Researcher: The target is the alpha-amylase inhibitor Paim-1 from Streptomyces olivaceoviridis: ASEPAPACVVMYESWRYTTAANNCADTVSVSVAYQDGATGPCATLPPGAVTTVGEGYLGEHGHPDHLALCPSS

The starting binder is an antibody Fv: VH: QVQLVQSGAEVKKPGASVKVSCKASGYTFTNIVIHWVRQAPGQGLEWVGWIKPGNGYTFYAQKFRGRVTMTRDTSISTAYMELSRLRSDDTAVYYCARTGGYYDDNDYYMGPWGRGTLVTVSS VL: QAVLTQPPSVSGAPGQRVTISCTGSSSNIWIEDDFHWYQQLPGTAPKLLIYEDDKRASGVPDRFSGSKSGTSASLAITGLQAEDEADYYCQSWDYNLKALVFGGGTQLTVL

This is the structural model for those sequences.
């Protein structure tokens, strides 16, 4: 099972999109983990990055549950 | 035409539970989110939660977690909302509403609404 | 805390233009999320009026229009008619509470 992302990576979920903000000092790679156990694609976030990481509450996999660490490419 | 037909008014005592139904017609029930929204007398609208009828997934407003259960029966195109451990401040009209859009659109605005079910909680 | 602030009431004479504000905060409303508006006639369920900031629901006349600025929205009604007398609610998503939130509602009176 994937390790949860550090607390300094903040998840903002909306109806259509889930966004991650990396407030950490280091680059972090994360994916969104959903209610049904599915995960979104892995996104690499430099410090300060704010980017969409997957579907929001309207997606197929239930609500976004948390961000998890993922291997970067 | 899209219709949401709700069950009739309920009178309950504090501590009891109530289960409100919402029967959908005129569209494919399993493809579109159903919301539950309540309105206390003389007050505004308050979102309770939603259910995705196709897979049964639910999401509840924080205030209601632990007291609300939303379910559905796809064979009769009916959604349900059950609220337990009722208090007098749960007195409200409870509405079901379908997410807007015309077919498979899962969007967060609320299109057709049911007519509401009055739930009165009194000693 | 209440996220979307609407004036409790507005009024206008037939034929006039009125606007109803819906003030949000960047602390709770994400700038890229949409606002939706509902009309509730006395004794009836709410009805979708405007969705996705500025799109009219089916059957809603052109005299109803919506707009958004930052984390706040506005509903405009031109050519005011007696049947427009109703309560109006804005709605959005509060990312902090993780909930759909409605404004407190605005009672429109047609004089």
């Amino acid at each position: 099972a994937s390790e949860p992302a550090p607390a300094c990576v903040v998840m903002y979920e909306s109806w259509r999109y889930t966004t991650a903000a990396n407030n950490c000092a280091d680059t972090v790679s994360v994916s969104v983990a959903y209610q049904d156990g599915a995960t979104g694609p892995c996104a690499t976030l430099p410090p300060g990055a704010v980017t969409t990481v997957g579907e929001g509450y309207l997606g197929e996999h239930g609500h976004p549950d948390h961000l998890a660490l993922c291997p970067s490419s | 035409q899209v219709q949401l037909v709700q069950s009739g008014a309920e009178v309950k005592k504090p501590g009891a539970s109530v289960k409100v139904s919402c029967k959908a017609s005129g569209y494919t029930f399993t493809n579109i989110v159903i919301h539950w929204v309540r309105q206390a007398p003389g007050q505004g609208l308050e979102w309770v939660g939603w259910i995705k009828p196709g897979n049964g997934y639910t999401f509840y407003a924080q205030k209601f977690r632990g007291r609300v259960t939303m379910t559905r029966d796809t064979s009769i195109s009916t959604a349900y909302m059950e609220l337990s451990r009722l208090r007098s401040d749960d007195t409200a009209v409870y509405y079901c509403a379908r997410t807007g859009g015309y077919y498979d659109d899962n969007d967060y605005y609320m299109g057709p609404w049911g007519r509401g079910t009055l739930v009165t909680v009194s000693s | 805390q209440a996220v979307l602030t609407q004036p409790p009431s507005v009024s206008g004479a037939p034929g006039q233009r009125v606007t109803i504000s819906c003030t949000g905060s960047s602390s709770n409303i994400w700038i890229e999320d949409d606002f939706h508006w509902y009309q509730q006639l006395p004794g009836t369920a709410p009805k979708l009026l405007i969705y996705e900031d500025d799109k009219r629901a089916s059957g809603v006349p052109d005299r109803f229009s919506g707009s958004k600025s930052g984390t706040s929205a506005s509903l405009a009604i031109t050519g005011l008619q007696a049947e427009d007398e109703a309560d109006y609610y804005c709605q959005s998503w509060d990312y902090n509470l993780k909930a759909l939130v409605f404004g407190g509602g605005t009672q429109l009176t047609v004089l």

How does it sit on the target?

Modeller: It has no reliably predicted placement. Nothing here comes from an assay: structures and effects on binding alike are computed. H: and L: mark the antibody's heavy and light chains, numbered sequentially along each, and target residues have no prefix. Each step starts from the parent, the best design so far.

Researcher: What does H:W50→M + H:Y57→N + L:W93→V do?

Modeller: It ranks as poorly as the parent, which stays. Aromatic rings in CDR-H2 and CDR-L3 give way to smaller side chains, but the placement remains uncertain, so there are no dependable contacts to compare.

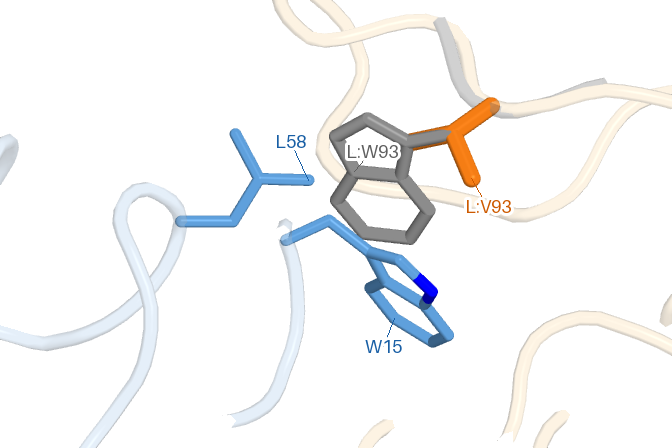
L:W93→V near target W15 and L58, with the old binder laid onto the new pose, the old side chain gray, the new orange and target residues blue. Here and below, any dashes link polar atoms that lie close in one sampled model; the text goes by what most predictions agree on, which may be fewer bonds.

Researcher: And H:W50→R + H:Y57→N + H:D107→Y?

Modeller: The ranking is just as low, and the changes are dropped. Adding a positive charge to CDR-H2 and removing a negative one from CDR-H3 leaves the pose unresolved.

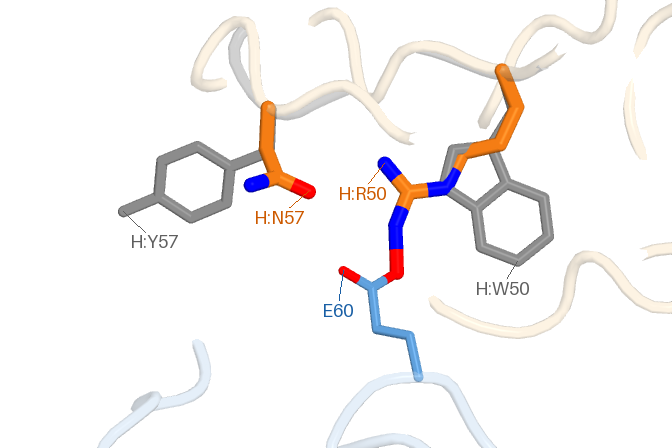
H:Y57→N and H:W50→R, overlaid in the new pose, with target E60.

Researcher: What about H:Y108→F + L:W93→H + L:L100→Y?

Modeller: The calculation is indifferent, so the parent stands. CDR-H3 loses a hydroxyl, while CDR-L3 has one ring shrunk and another added, without a definite binding mode emerging.

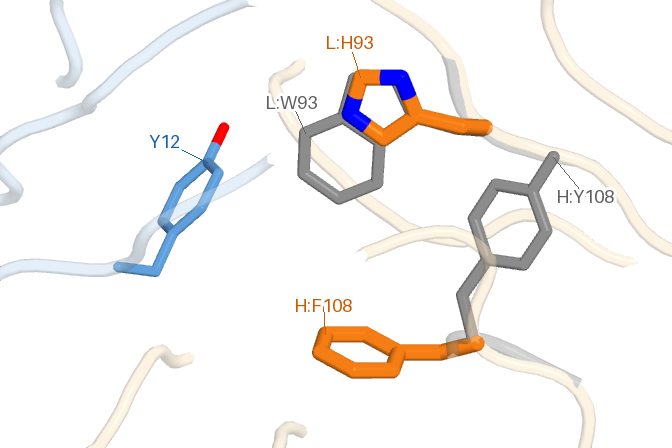
L:W93→H and H:Y108→F, overlaid in the new pose, with target Y12.

Researcher: How does L:K98→D fare?

Modeller: It ranks level with the parent and is set aside. This charge reversal in CDR-L3 gives no trustworthy placement.

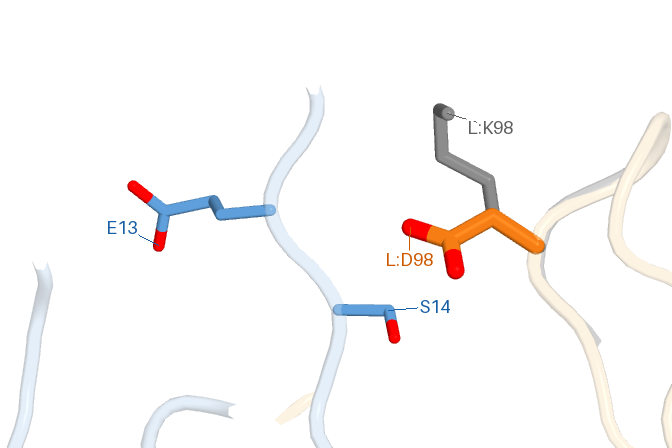
L:K98→D, overlaid in the new pose, with target E13 and S14.

Researcher: And H:D107→V?

Modeller: No gain is predicted, so it is dropped. Trading a CDR-H3 carboxylate for a small hydrophobic branch leaves the interface undefined.

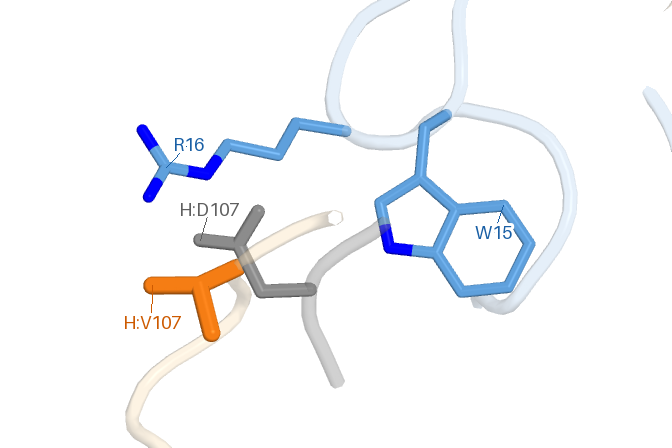
H:D107→V, overlaid in the new pose, with target W15 and R16.

Researcher: What comes of H:N106→K?

Modeller: It ranks equally poorly, and the parent remains. Lysine brings length and positive charge to CDR-H3, but the docking is still doubtful.

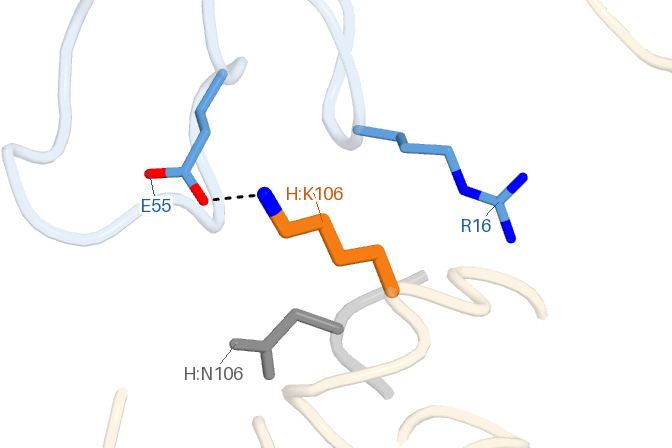
H:N106→K, overlaid in the new pose, with target R16 and E55.

Researcher: What about H:T99→S + H:D104→R + H:N106→D?

Modeller: The set is neither favored nor disfavored, and is not kept. It trims a methyl group and rearranges charges along CDR-H3 without settling where the antibody sits.

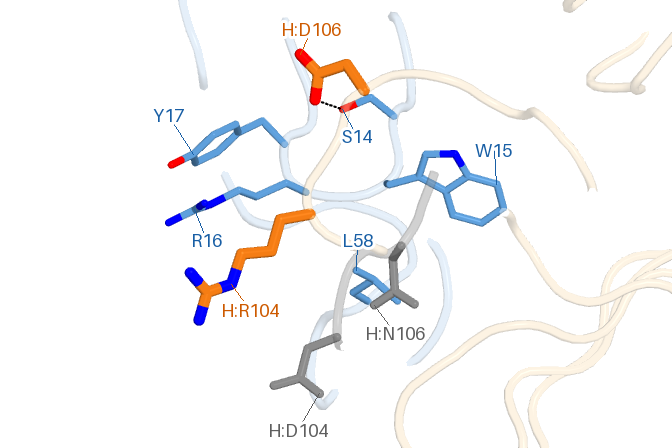
H:N106→D and H:D104→R, overlaid in the new pose, with target S14, W15, R16, Y17 and L58.

Researcher: And H:Y57→Q?

Modeller: It ranks no differently, so the starting design is still the parent. A flexible amide replaces a CDR-H2 ring, and neither version has a pose firm enough to interpret.

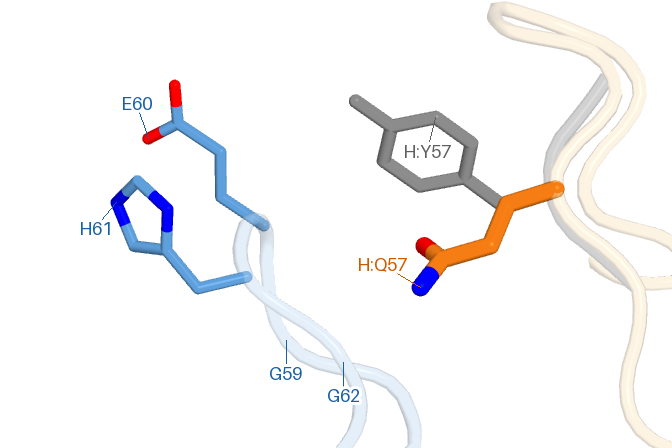
H:Y57→Q, overlaid in the new pose, with target G59, E60, H61 and G62.

Researcher: What does H:N55→D + H:M110→I + L:D34→E do?

Modeller: It is predicted to strengthen binding greatly and becomes the parent. There is now a credible pose, in which L:E34 in CDR-L1 lies against target R16 and Y17, forming a salt bridge with the arginine and a hydrogen bond with the tyrosine. Glutamate is one methylene longer than aspartate, which plausibly lets it reach both. H:D55 in CDR-H2 and H:I110 in CDR-H3 make no consistent target contact, but could influence loop shape, so the credit belongs to the set.

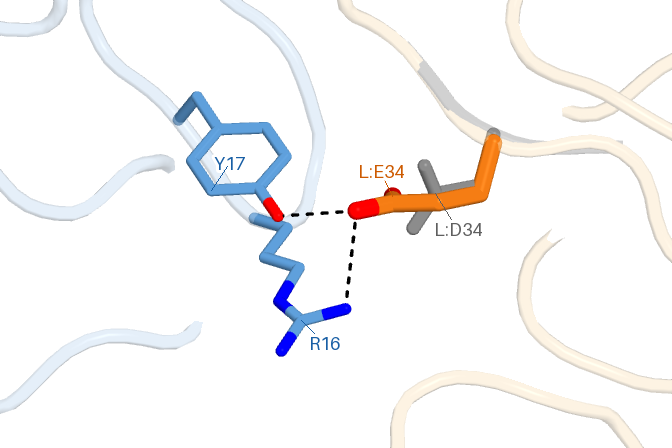
L:D34→E, overlaid in the new pose, with target R16 and Y17.

Researcher: And L:E34→D + L:W93→L + L:K98→G?

Modeller: The calculation strongly disfavors it, and it is discarded. The pose becomes uncertain again. In the parent, besides the L:E34 contacts, L:W93 rests against target S14, W15 and Y57 and hydrogen-bonds to the backbone of target E13, whose side chain forms a salt bridge with L:K98. Leucine lacks the indole's broad face and donor, and glycine has no charged side chain. Any of these changes could matter; this step cannot separate them.

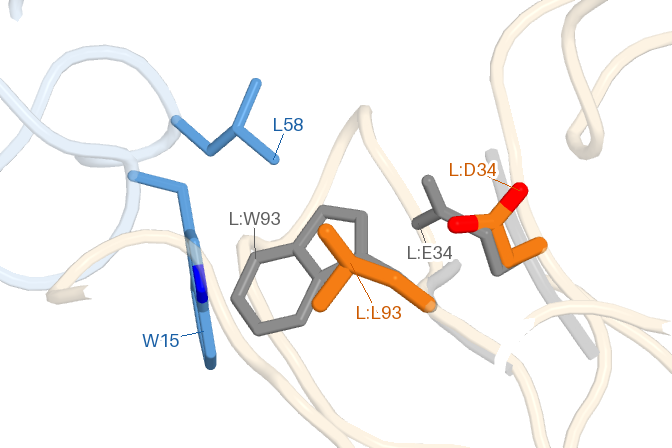
L:W93→L and L:E34→D, overlaid in the new pose, with target W15 and L58.

Researcher: How does H:T99→Q fare?

Modeller: It ranks better and is carried forward. Threonine at this CDR-H3 position has no lasting contact with the target, whereas glutamine packs against W15 in a target loop. H:F59 also gains contact with target H63. The longer side chain probably fills space beside the tryptophan that threonine cannot reach.

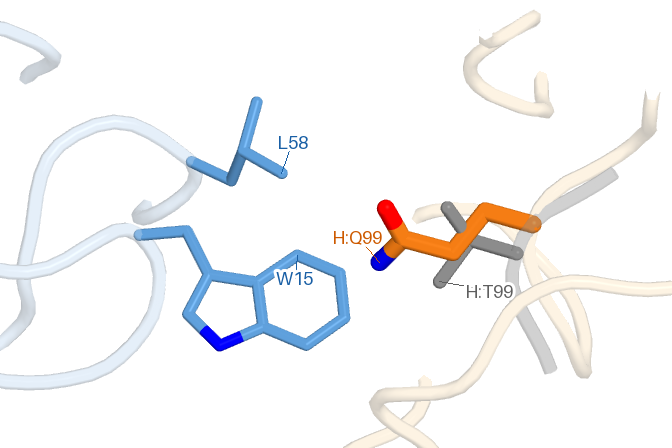
H:T99→Q with target W15 and L58.

Researcher: And H:Q99→I?

Modeller: This is expected to be a weaker binder, so glutamine stays. Isoleucine still touches target W15, and L:K98 gains contact with target Y57, but L:E34 no longer packs against target R16. Touching the tryptophan is evidently not enough. Isoleucine, like threonine, branches close to the backbone, a shape that may suit this site less well.

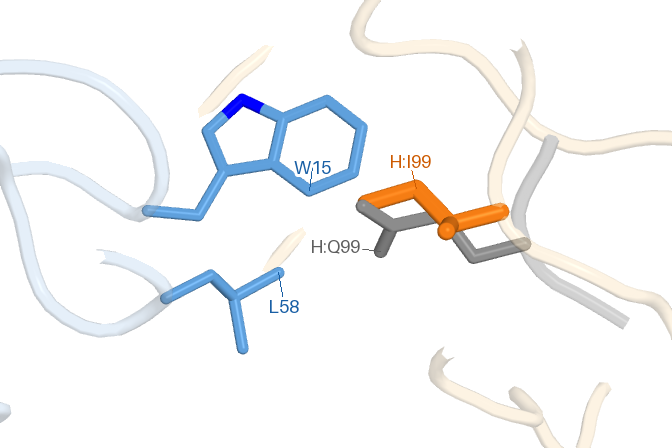
H:Q99→I with target W15 and L58.

Researcher: What about L:Y95→Q?

Modeller: The change is predicted to destabilize the complex and is dropped. In CDR-L3, the tyrosine lies across target Y12, E13 and S14, while glutamine keeps only Y12. L:E34 also loses its packing against target R16, and a new hydrogen bond from H:K52 to the backbone of target G59 does not compensate. A broad ring seems to cover this strand and the start of its loop better than a narrow amide.

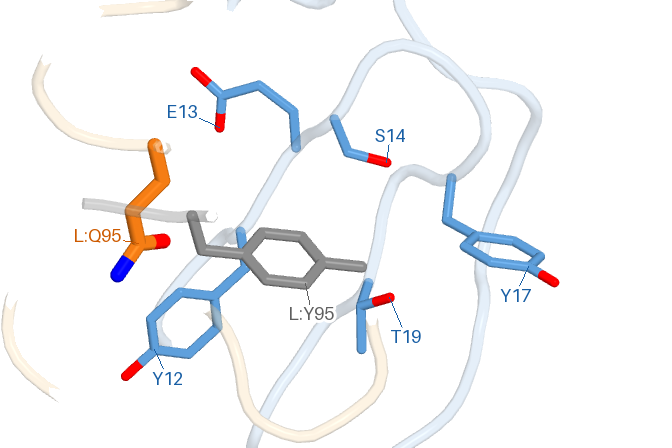
L:Y95→Q with target Y12, E13, S14, Y17 and T19.

Researcher: What comes of L:E32→A?

Modeller: The calculation favors it, making it the new parent. The CDR-L1 glutamate only grazes target Y17, T19, V50 and T52. Alanine makes no steady contact, but neighbouring L:D33 now packs against target Y17. One reading is that a carboxylate beside these uncharged residues gives up water for little return, and removing it lets the loop settle closer.

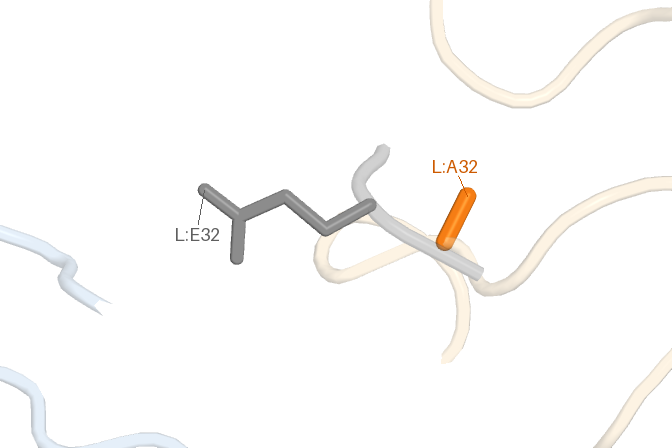
L:E32→A, overlaid in the new pose, with no target residue near enough to draw.

Researcher: And H:Q99→E + H:G100→S + L:E34→D?

Modeller: Binding is predicted to weaken sharply, so the parent stays. L:D34 keeps the hydrogen bond and packing with target Y17 but loses target R16, salt bridge included. H:E99 still meets target W15, now placing a charge beside that ring, and H:S100 just brushes R16. H:Y57 and H:F59 both lose target H63. Gains by H:K52 at target L58 and G59, and a hydrogen bond from the H:Y108 backbone to R16, do not make up for this. The result fits a need for reach at L:34, though no single change can be blamed.

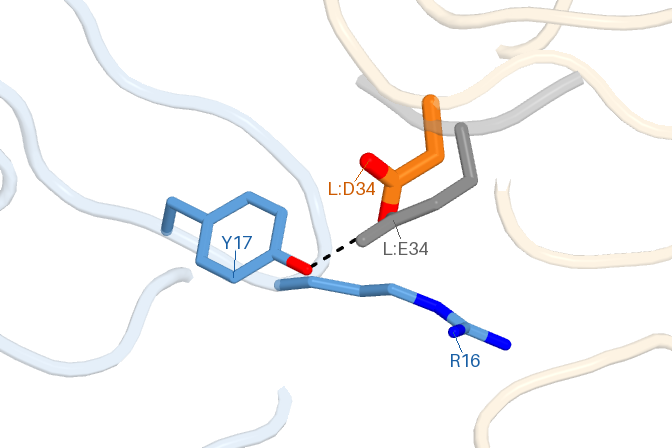
L:E34→D with target R16 and Y17.

Researcher: How does H:Q99→F fare?

Modeller: It ranks about the same, and glutamine is retained. Phenylalanine contacts target L58 as well as W15, while H:Y108 loses L58. Elsewhere, H:N106 gains a hydrogen bond to target R16 and L:I29 meets target V50. The ring may largely take over packing that H:Y108 supplies in the parent; the contacts do not explain why the other gains bring no benefit.

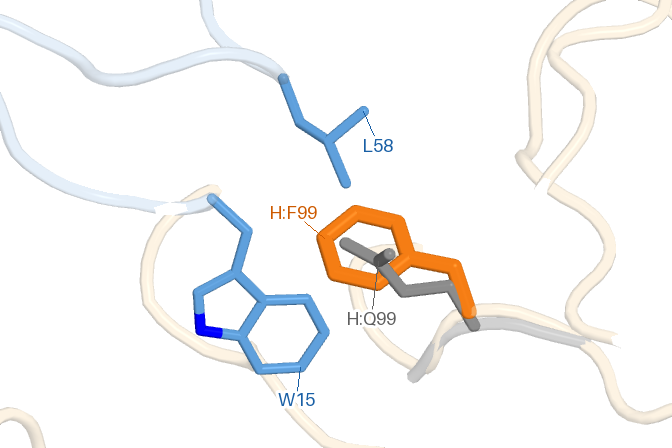
H:Q99→F with target W15 and L58.

Researcher: Which design is best overall?

Modeller: The one carrying H:N55→D + H:T99→Q + H:M110→I + L:E32→A + L:D34→E. It ranks far better than the start and has a confidently predicted interface: VH: QVQLVQSGAEVKKPGASVKVSCKASGYTFTNIVIHWVRQAPGQGLEWVGWIKPGDGYTFYAQKFRGRVTMTRDTSISTAYMELSRLRSDDTAVYYCARQGGYYDDNDYYIGPWGRGTLVTVSS VL: QAVLTQPPSVSGAPGQRVTISCTGSSSNIWIADEFHWYQQLPGTAPKLLIYEDDKRASGVPDRFSGSKSGTSASLAITGLQAEDEADYYCQSWDYNLKALVFGGGTQLTVL

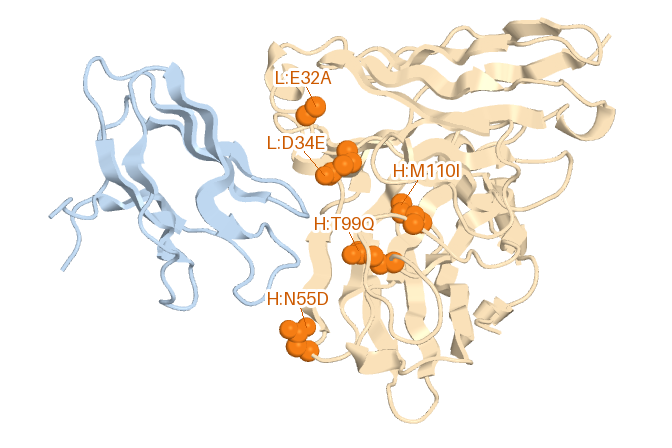
The whole final complex, with the target pale blue, the binder pale orange and side chains that differ from the start as orange spheres.

Researcher: What does this target want from a binder?

Modeller: The predictions favor surrounding target W15, Y57 and L58 with mostly aromatic and nonpolar surface. H:W50 touches all three, with H:V33, H:H35, H:F59, H:Y108, L:W93 and L:L100 around them, although none of these is tested alone. At H:99, beside W15, they favor glutamine or phenylalanine, which offer reach without branching next to the backbone.

They also favor matched polar partners. Target R16 pairs with L:E34 and L:E52, and target E13 with L:K98. Hydrogen bonds link L:E34 to target Y17, L:D33 to target S14 and H:Y57 to target H63. Along the target's strands, L:W30 and L:I31 supply packing, tyrosine is preferred to glutamine at L:95, and small, neutral alanine to glutamate at L:32.

The calculation argues against threonine or isoleucine at H:99. Judging only from combined changes, it also argues against shortening L:E34, putting an acid at H:99, or giving up the indole of L:W93 and the charge of L:K98.